The target is a bacterial sensory transduction regulator from Spirochaeta africana.

Target sequence: MKERIRRVTLLFKELGYNIESEEYDEDAYTAGFHRAATPGGFIYIDRECRFLELAYTFLFSARLGAFLRAQMSILQDICYEFGCYYVVRTEGEDIIFTIHSKLYYAGLNYFSLKETLRDLTTAVQAVEEQVGILFDPDIEGSNYEGS

Starting minibinder: SEEEEIERFEREARAIGERVYREHGRSFEAFLDAFFEDALDAFERRFPGEPSQEAGTAFGQSLRSVSEEALARIRAQ

Predicted structure:
Amino acid sequence: MKERIRRVTLLFKELGYNIESEEYDEDAYTAGFHRAATPGGFIYIDRECRFLELAYTFLFSARLGAFLRAQMSILQDICYEFGCYYVVRTEGEDIIFTIHSKLYYAGLNYFSLKETLRDLTTAVQAVEEQVGILFDPDIEGSNYEGS
Amino acid sequence: SEEEEIERFEREARAIGERVYREHGRSFEAFLDAFFEDALDAFERRFPGEPSQEAGTAFGQSLRSVSEEALARIRAQ
């Protein structure tokens, strides 16, 4: 577990990413990653999983439900094009749309991580463009298109 | 036609953006809060229920284009 985390974080740092908000528990590790001029994301390492999971979460107002349903086939096609998958759920006044990518540890190296991150960040940017999200320069990384 | 209603929404969204900029153009955060609220209200009025994919795309594009223009103007102050 500790050696796996070290291997993953060193590769991210070699690719020029900053790692932040590290959290450990007995069976899992989570962290944020970011780099200038690209969307950031989250790292999830589960002790029992054979793959590294990368994610990016959009948080939308529940008022946008009809709009998002109208866009869903386009958003699905974006994820498919870049080898990503998604989960959508509603929690209270929020719709949580998460784009996921995974990379098996057996194939994990500098190049495979670089390409996986390129695909994930490209999918995130395409979704942002489709739904009209802007980044406030003073609010980086996690919240989009919301009231 | 729906195409005409989309064009009317796009003009209305630009007009909302100009009004909100006059009222809140000293802060991009204040602009976004007010603009999003008013633009969504206008969208729901024109496209009640389940909007088409084309209407949804126009909404997203309008949010992006109006907000980017306002941000550029605020940064130029």

Every structure here is a computed model, and every effect on binding is an estimate untested by experiment.

Our first variant makes the swap G56A in the binder's third helix. Predicted effect on affinity: beneficial. Glycine only grazes the target's F67 and Q71, whereas alanine rests against both. The added methyl group may fill a small gap, and the design improves even though the binder's E37 loses its salt bridge to target R63. This becomes the parent sequence, the one we build on and compare against.

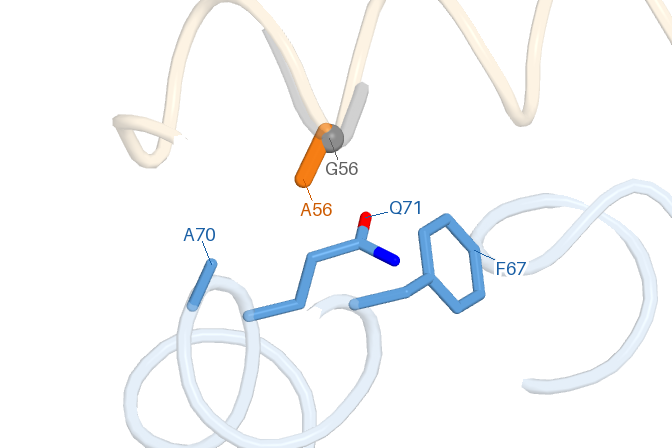
G56A beside target F67, A70 and Q71, with the old side chain gray, the new one orange and target residues blue. Only one of the repeated predictions is pictured each time, with dashes for its possible hydrogen bonds; only those that persist from model to model count as bonds in the text.

Next, E44S in the second helix likely disfavors complex formation, according to the model. Glutamate forms a salt bridge with target R63, while the short, neutral serine finds no lasting partner. Binder E37 regains its own bridge to that arginine, but apparently cannot compensate. We keep E44.

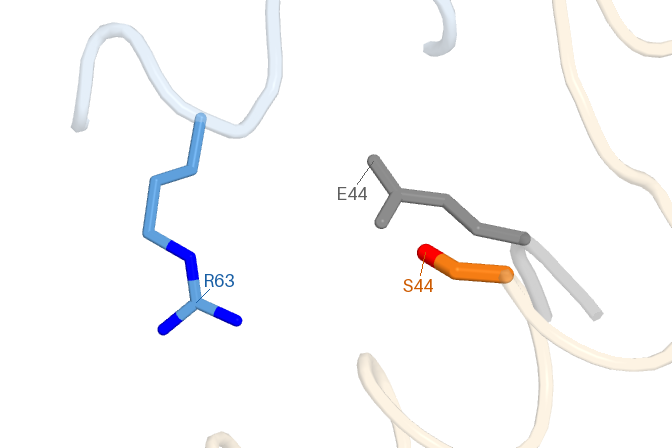
E44S beside target R63.

Introducing F59H in the third helix is expected to lower binding sharply. Phenylalanine lies against the target's F67, and with histidine the binder cannot be placed reliably, so we have no new contacts to read. Presumably a smaller, more polar ring is a poor match for this hydrophobic spot. F59 stays.

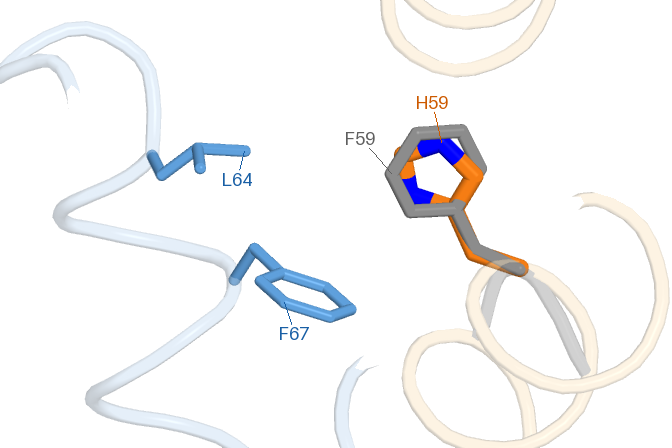
F59H laid onto the parent's pose, with target L64 and F67.

Now take E50V, in the loop before the third helix; the computed verdict is detrimental. Glutamate touches target A66 and pairs with target R69. Valine trades both for contact with target A70, which suggests that a little nonpolar packing cannot replace the charge pair. We keep the glutamate.

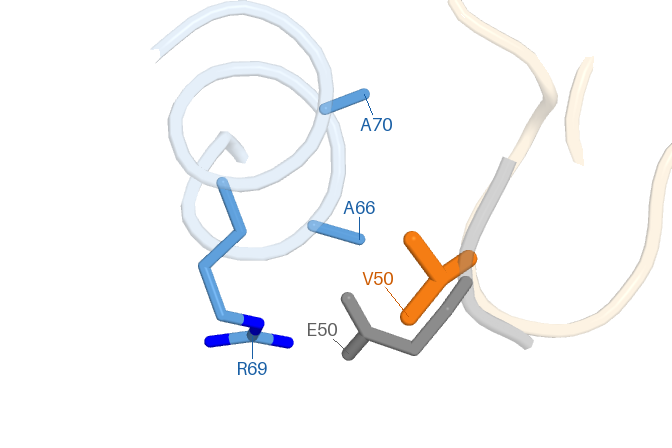
E50V with target A66, R69 and A70.

Effect on affinity of E68F, in the third helix: none expected. Both side chains lean on target L134, and the aromatic ring finds no additional partner, so the parent sequence stands.

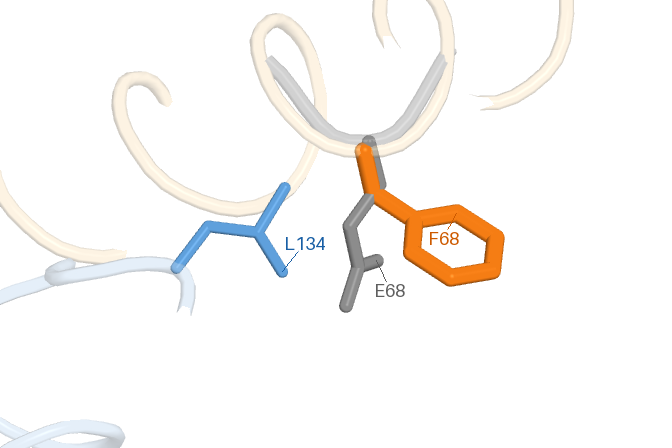
E68F beside target L134.

One helical turn back, R64Y is predicted to favor complex formation. In the parent, this arginine packs against only target G132. Tyrosine keeps that contact and adds the target's E129, I133 and L134. Its broad, rigid ring probably covers this stretch better than a flexible charged chain does. Y64 joins the parent sequence.

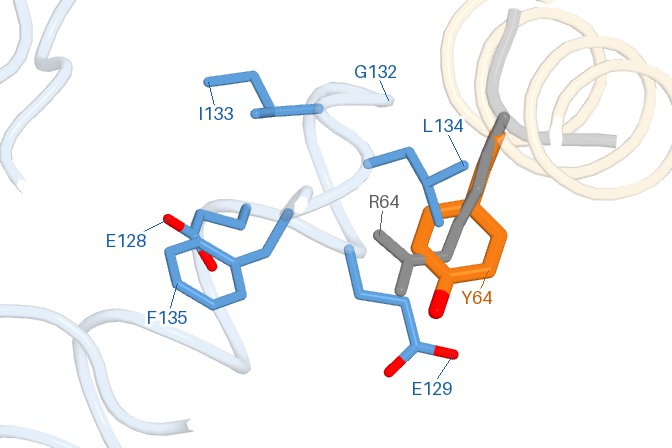
R64Y with target E128, E129 and G132 through F135.

Introducing D33A in the second helix should, by prediction, leave binding intact. Neither residue holds a stable contact with the target, and we stay with aspartate.

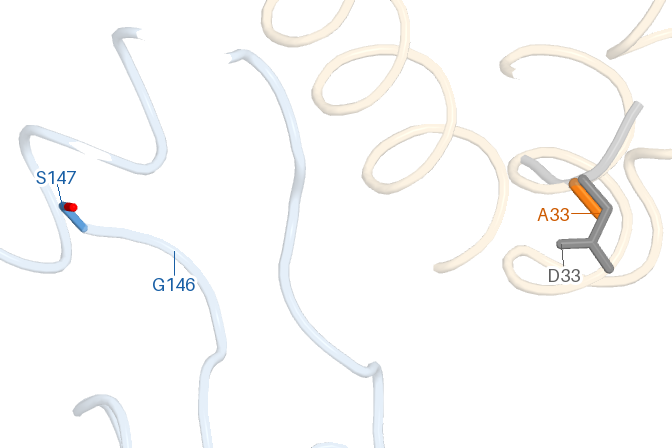
D33A with target G146 and S147.

For L32Q/F36M, also in the second helix, the modeled verdict is beneficial. Leucine has no consistent partner, but glutamine's amide hydrogen-bonds to the backbone of target L134. Meanwhile, binder position 36 shifts its packing from target L64 to target S147. The hydrogen bond is an appealing explanation, since loops often leave backbone groups available, but we cannot separate the two swaps. Both go forward.

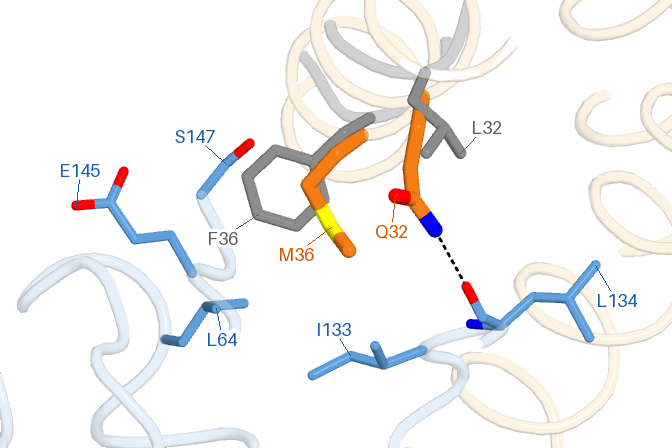
L32Q/F36M with target L64, I133, L134, E145 and S147.

Effect on affinity of Q53E/E68R, in the third helix: none expected. Glutamate preserves glutamine's hydrogen bond to target S73 and its packing against target I74. Binder position 68, which now only brushes target L134, does the same as arginine. Binder Y64 loses touch with target G132 and I133, at no evident net cost. The parent sequence is unchanged.

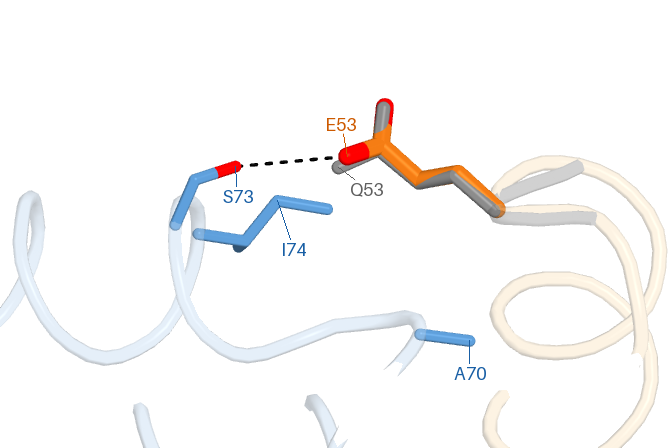
Q53E with target A70, S73 and I74.

E37I/E44K/L63Y, spanning the second and third helices, is predicted to strongly disfavor complex formation. Binder position 37 hardly reaches target R63 either way, and binder position 63 meets target G132 as leucine or tyrosine. But lysine at 44 puts a positive charge near target R63, and the salt bridges from binder positions 41 and 44 both vanish. That is a plausible cause, consistent with E44S, though the other swaps may share the blame. We keep none of them.

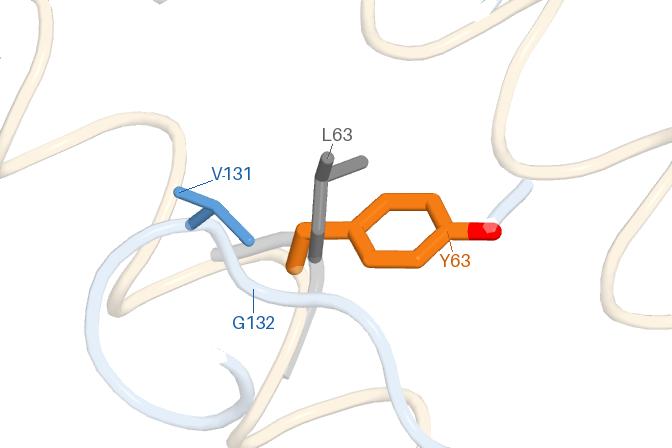
L63Y with target V131 and G132.

Introducing Q61H in the third helix is expected to leave binding about where it is. Glutamine has no regular contact, and histidine merely skims the target's E129 and Q130, seemingly too lightly to matter. Q61 remains.

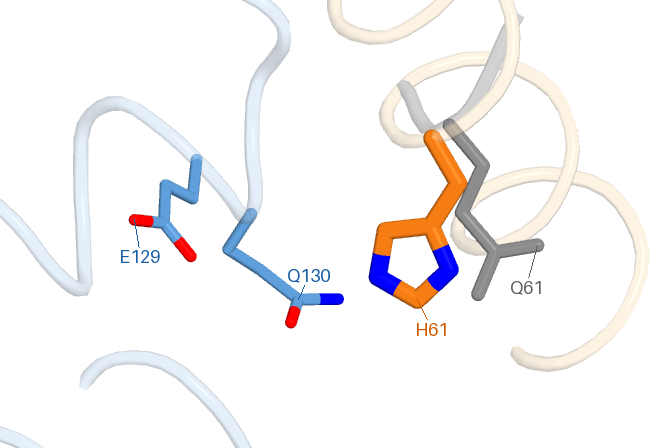
Q61H with target E129 and Q130.

For L40D, in the second helix, the computed verdict is severely detrimental. Leucine nestles against the target's R63 and L64, and aspartate scarcely reaches either. You might think an acid would suit a neighboring arginine, but this position appears to need nonpolar bulk against the leucine and the arginine's hydrocarbon stem. We retain L40.

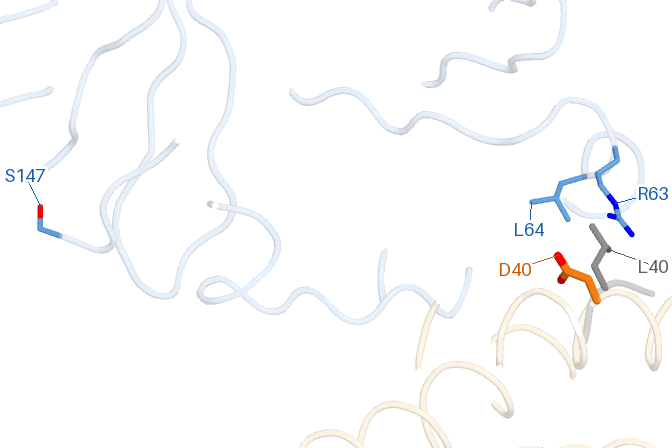
L40D with target R63, L64 and S147.

Effect on affinity of E68R by itself: none expected. Either side chain makes only glancing contact with target L134, so the charge seems to matter little in this setting. The parent sequence stands.

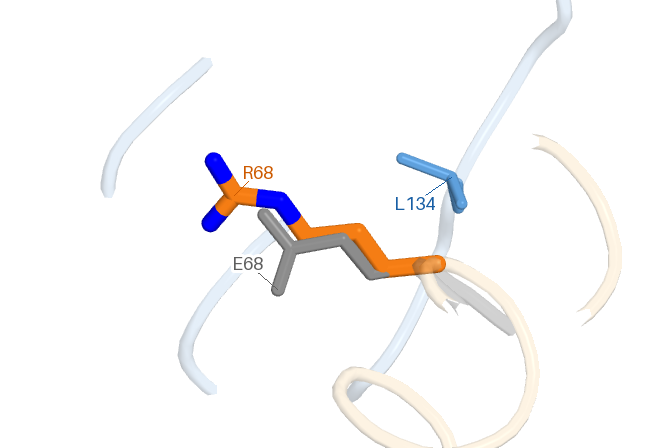
E68R beside target L134.

Over in the first helix, R8A likely leaves complex formation unaffected in the model. Neither arginine nor alanine engages the target from here, and we leave the swap behind.

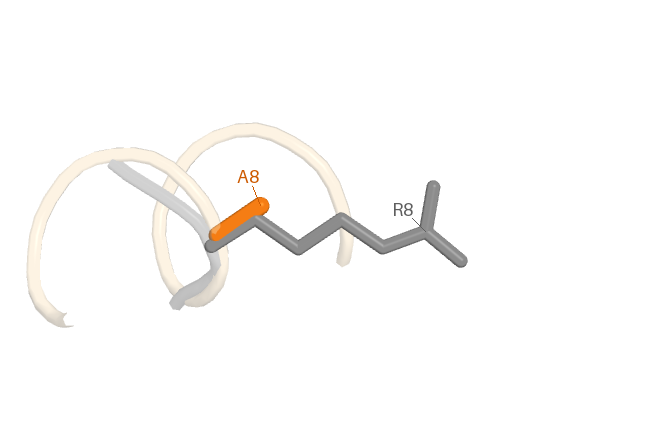
R8A, with no target residue near enough to draw.

Introducing P51V in the binder's loop is predicted to lower binding. Valine keeps proline's contact with target A66 and even adds target A70. Next door, however, binder E50 loses both its packing against A66 and its salt bridge to target R69. Proline's rigidity may be what holds that glutamate in place, and we keep it.

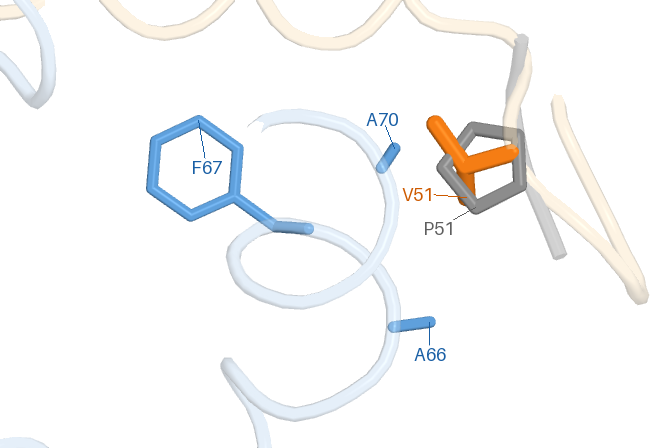
P51V with target A66, F67 and A70.

Now consider M36L/Q53E/E68R, across the second and third helices; the modeled verdict is beneficial. Position 36 leaves target S147 for target I133, a natural hydrophobic partner for leucine. Binder E53 stays against target I74 but loses the hydrogen bond to S73. Binder R68 settles onto target L134 and hydrogen-bonds to the backbone of target I139. Around them, the binder's F28 and L71 gain contact with target P137, while some contacts go, including binder R75's bridge to target D136.

Remember that Q53E/E68R makes no clear difference to this same parent. That points to M36L, although we cannot tell whether it works alone or needs the others. All three enter the parent sequence.

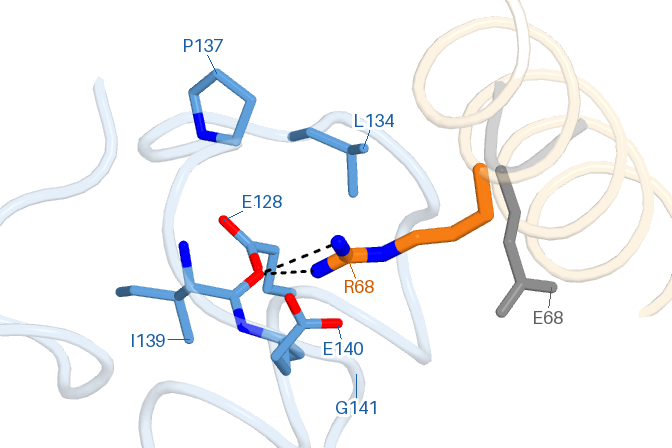
E68R with target E128, L134, P137, I139, E140 and G141.

F28L/E53Q/Y64R, in the same two helices, is expected to disfavor complex formation. The smaller leucine at 28 keeps target L134 but loses P137. Glutamine at 53 recovers the hydrogen bond to target S73. Arginine at 64 gives up packing against target L134 and bonds to the backbone of target I133, while binder L36 and R68 lose their hold on that loop. Thinner packing along the loop may explain the result, but no single swap is isolated. We discard the set.

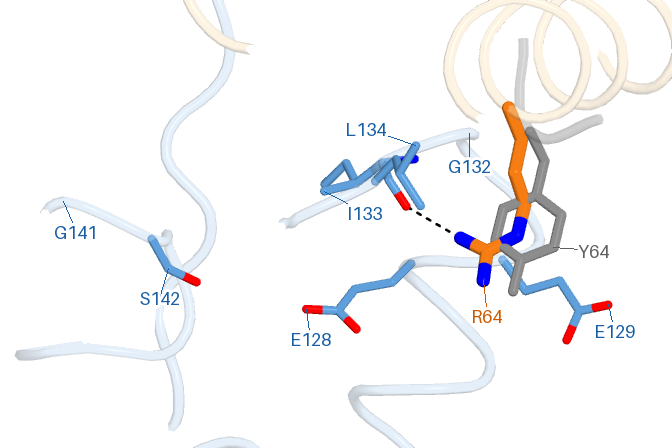
Y64R with target E128, E129, G132, I133, L134, G141 and S142.

Introducing A56G, which undoes our first swap, is predicted to leave binding intact. Contact with target F67 and Q71 fades, but the binder's E53 and T57 gain hydrogen bonds to that glutamine. These may compensate, so alanine's advantage seems to depend on its surroundings. We keep A56.

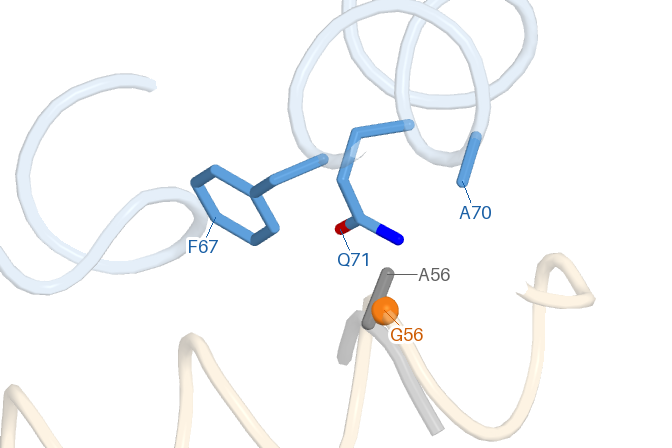
A56G with target F67, A70 and Q71.

The best design overall thus carries L32Q/F36L/Q53E/G56A/R64Y/E68R. It has a confidently modeled interface and is predicted to bind far better than the starting design.

Its sequence: SEEEEIERFEREARAIGERVYREHGRSFEAFQDAFLEDALDAFERRFPGEPSEEAATAFGQSLYSVSREALARIRAQ

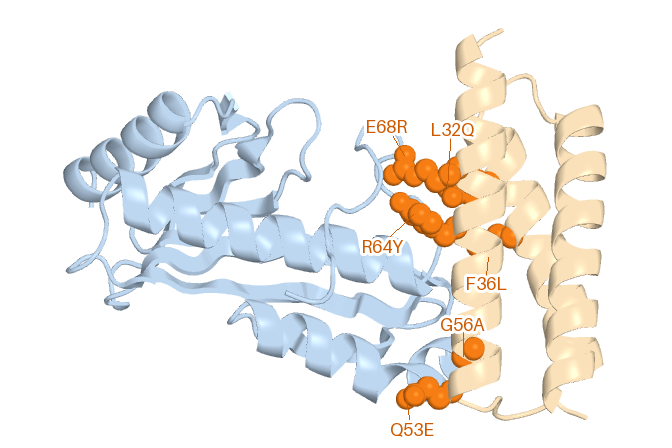
The final complex, with the target pale blue, the binder pale orange and side chains that differ from the start as orange spheres.

So what does this target want from a binder? The predictions favor hydrophobic side chains at binder positions 40 and 59: leucine against target R63 and L64, and phenylalanine against target F67. They favor acids facing the target's arginines, with binder D41 and E44 at target R63, and binder E50, supported by P51, at target R69. At binder position 56, alanine matches or beats glycine.

Along the target's loop from G132 to E140, they favor broad packing and hydrogen bonds to the backbone. Tyrosine at binder position 64 has the clearest support, while the binder's F28, Q32, L36 and R68 are supported only in combinations. The single swaps tried at binder positions 8, 33, 61 and 68 change little. What the predictions tell us to avoid is putting polar side chains at binder positions 40 or 59, removing the acids at 44 or 50, and giving up the proline at 51 for extra packing.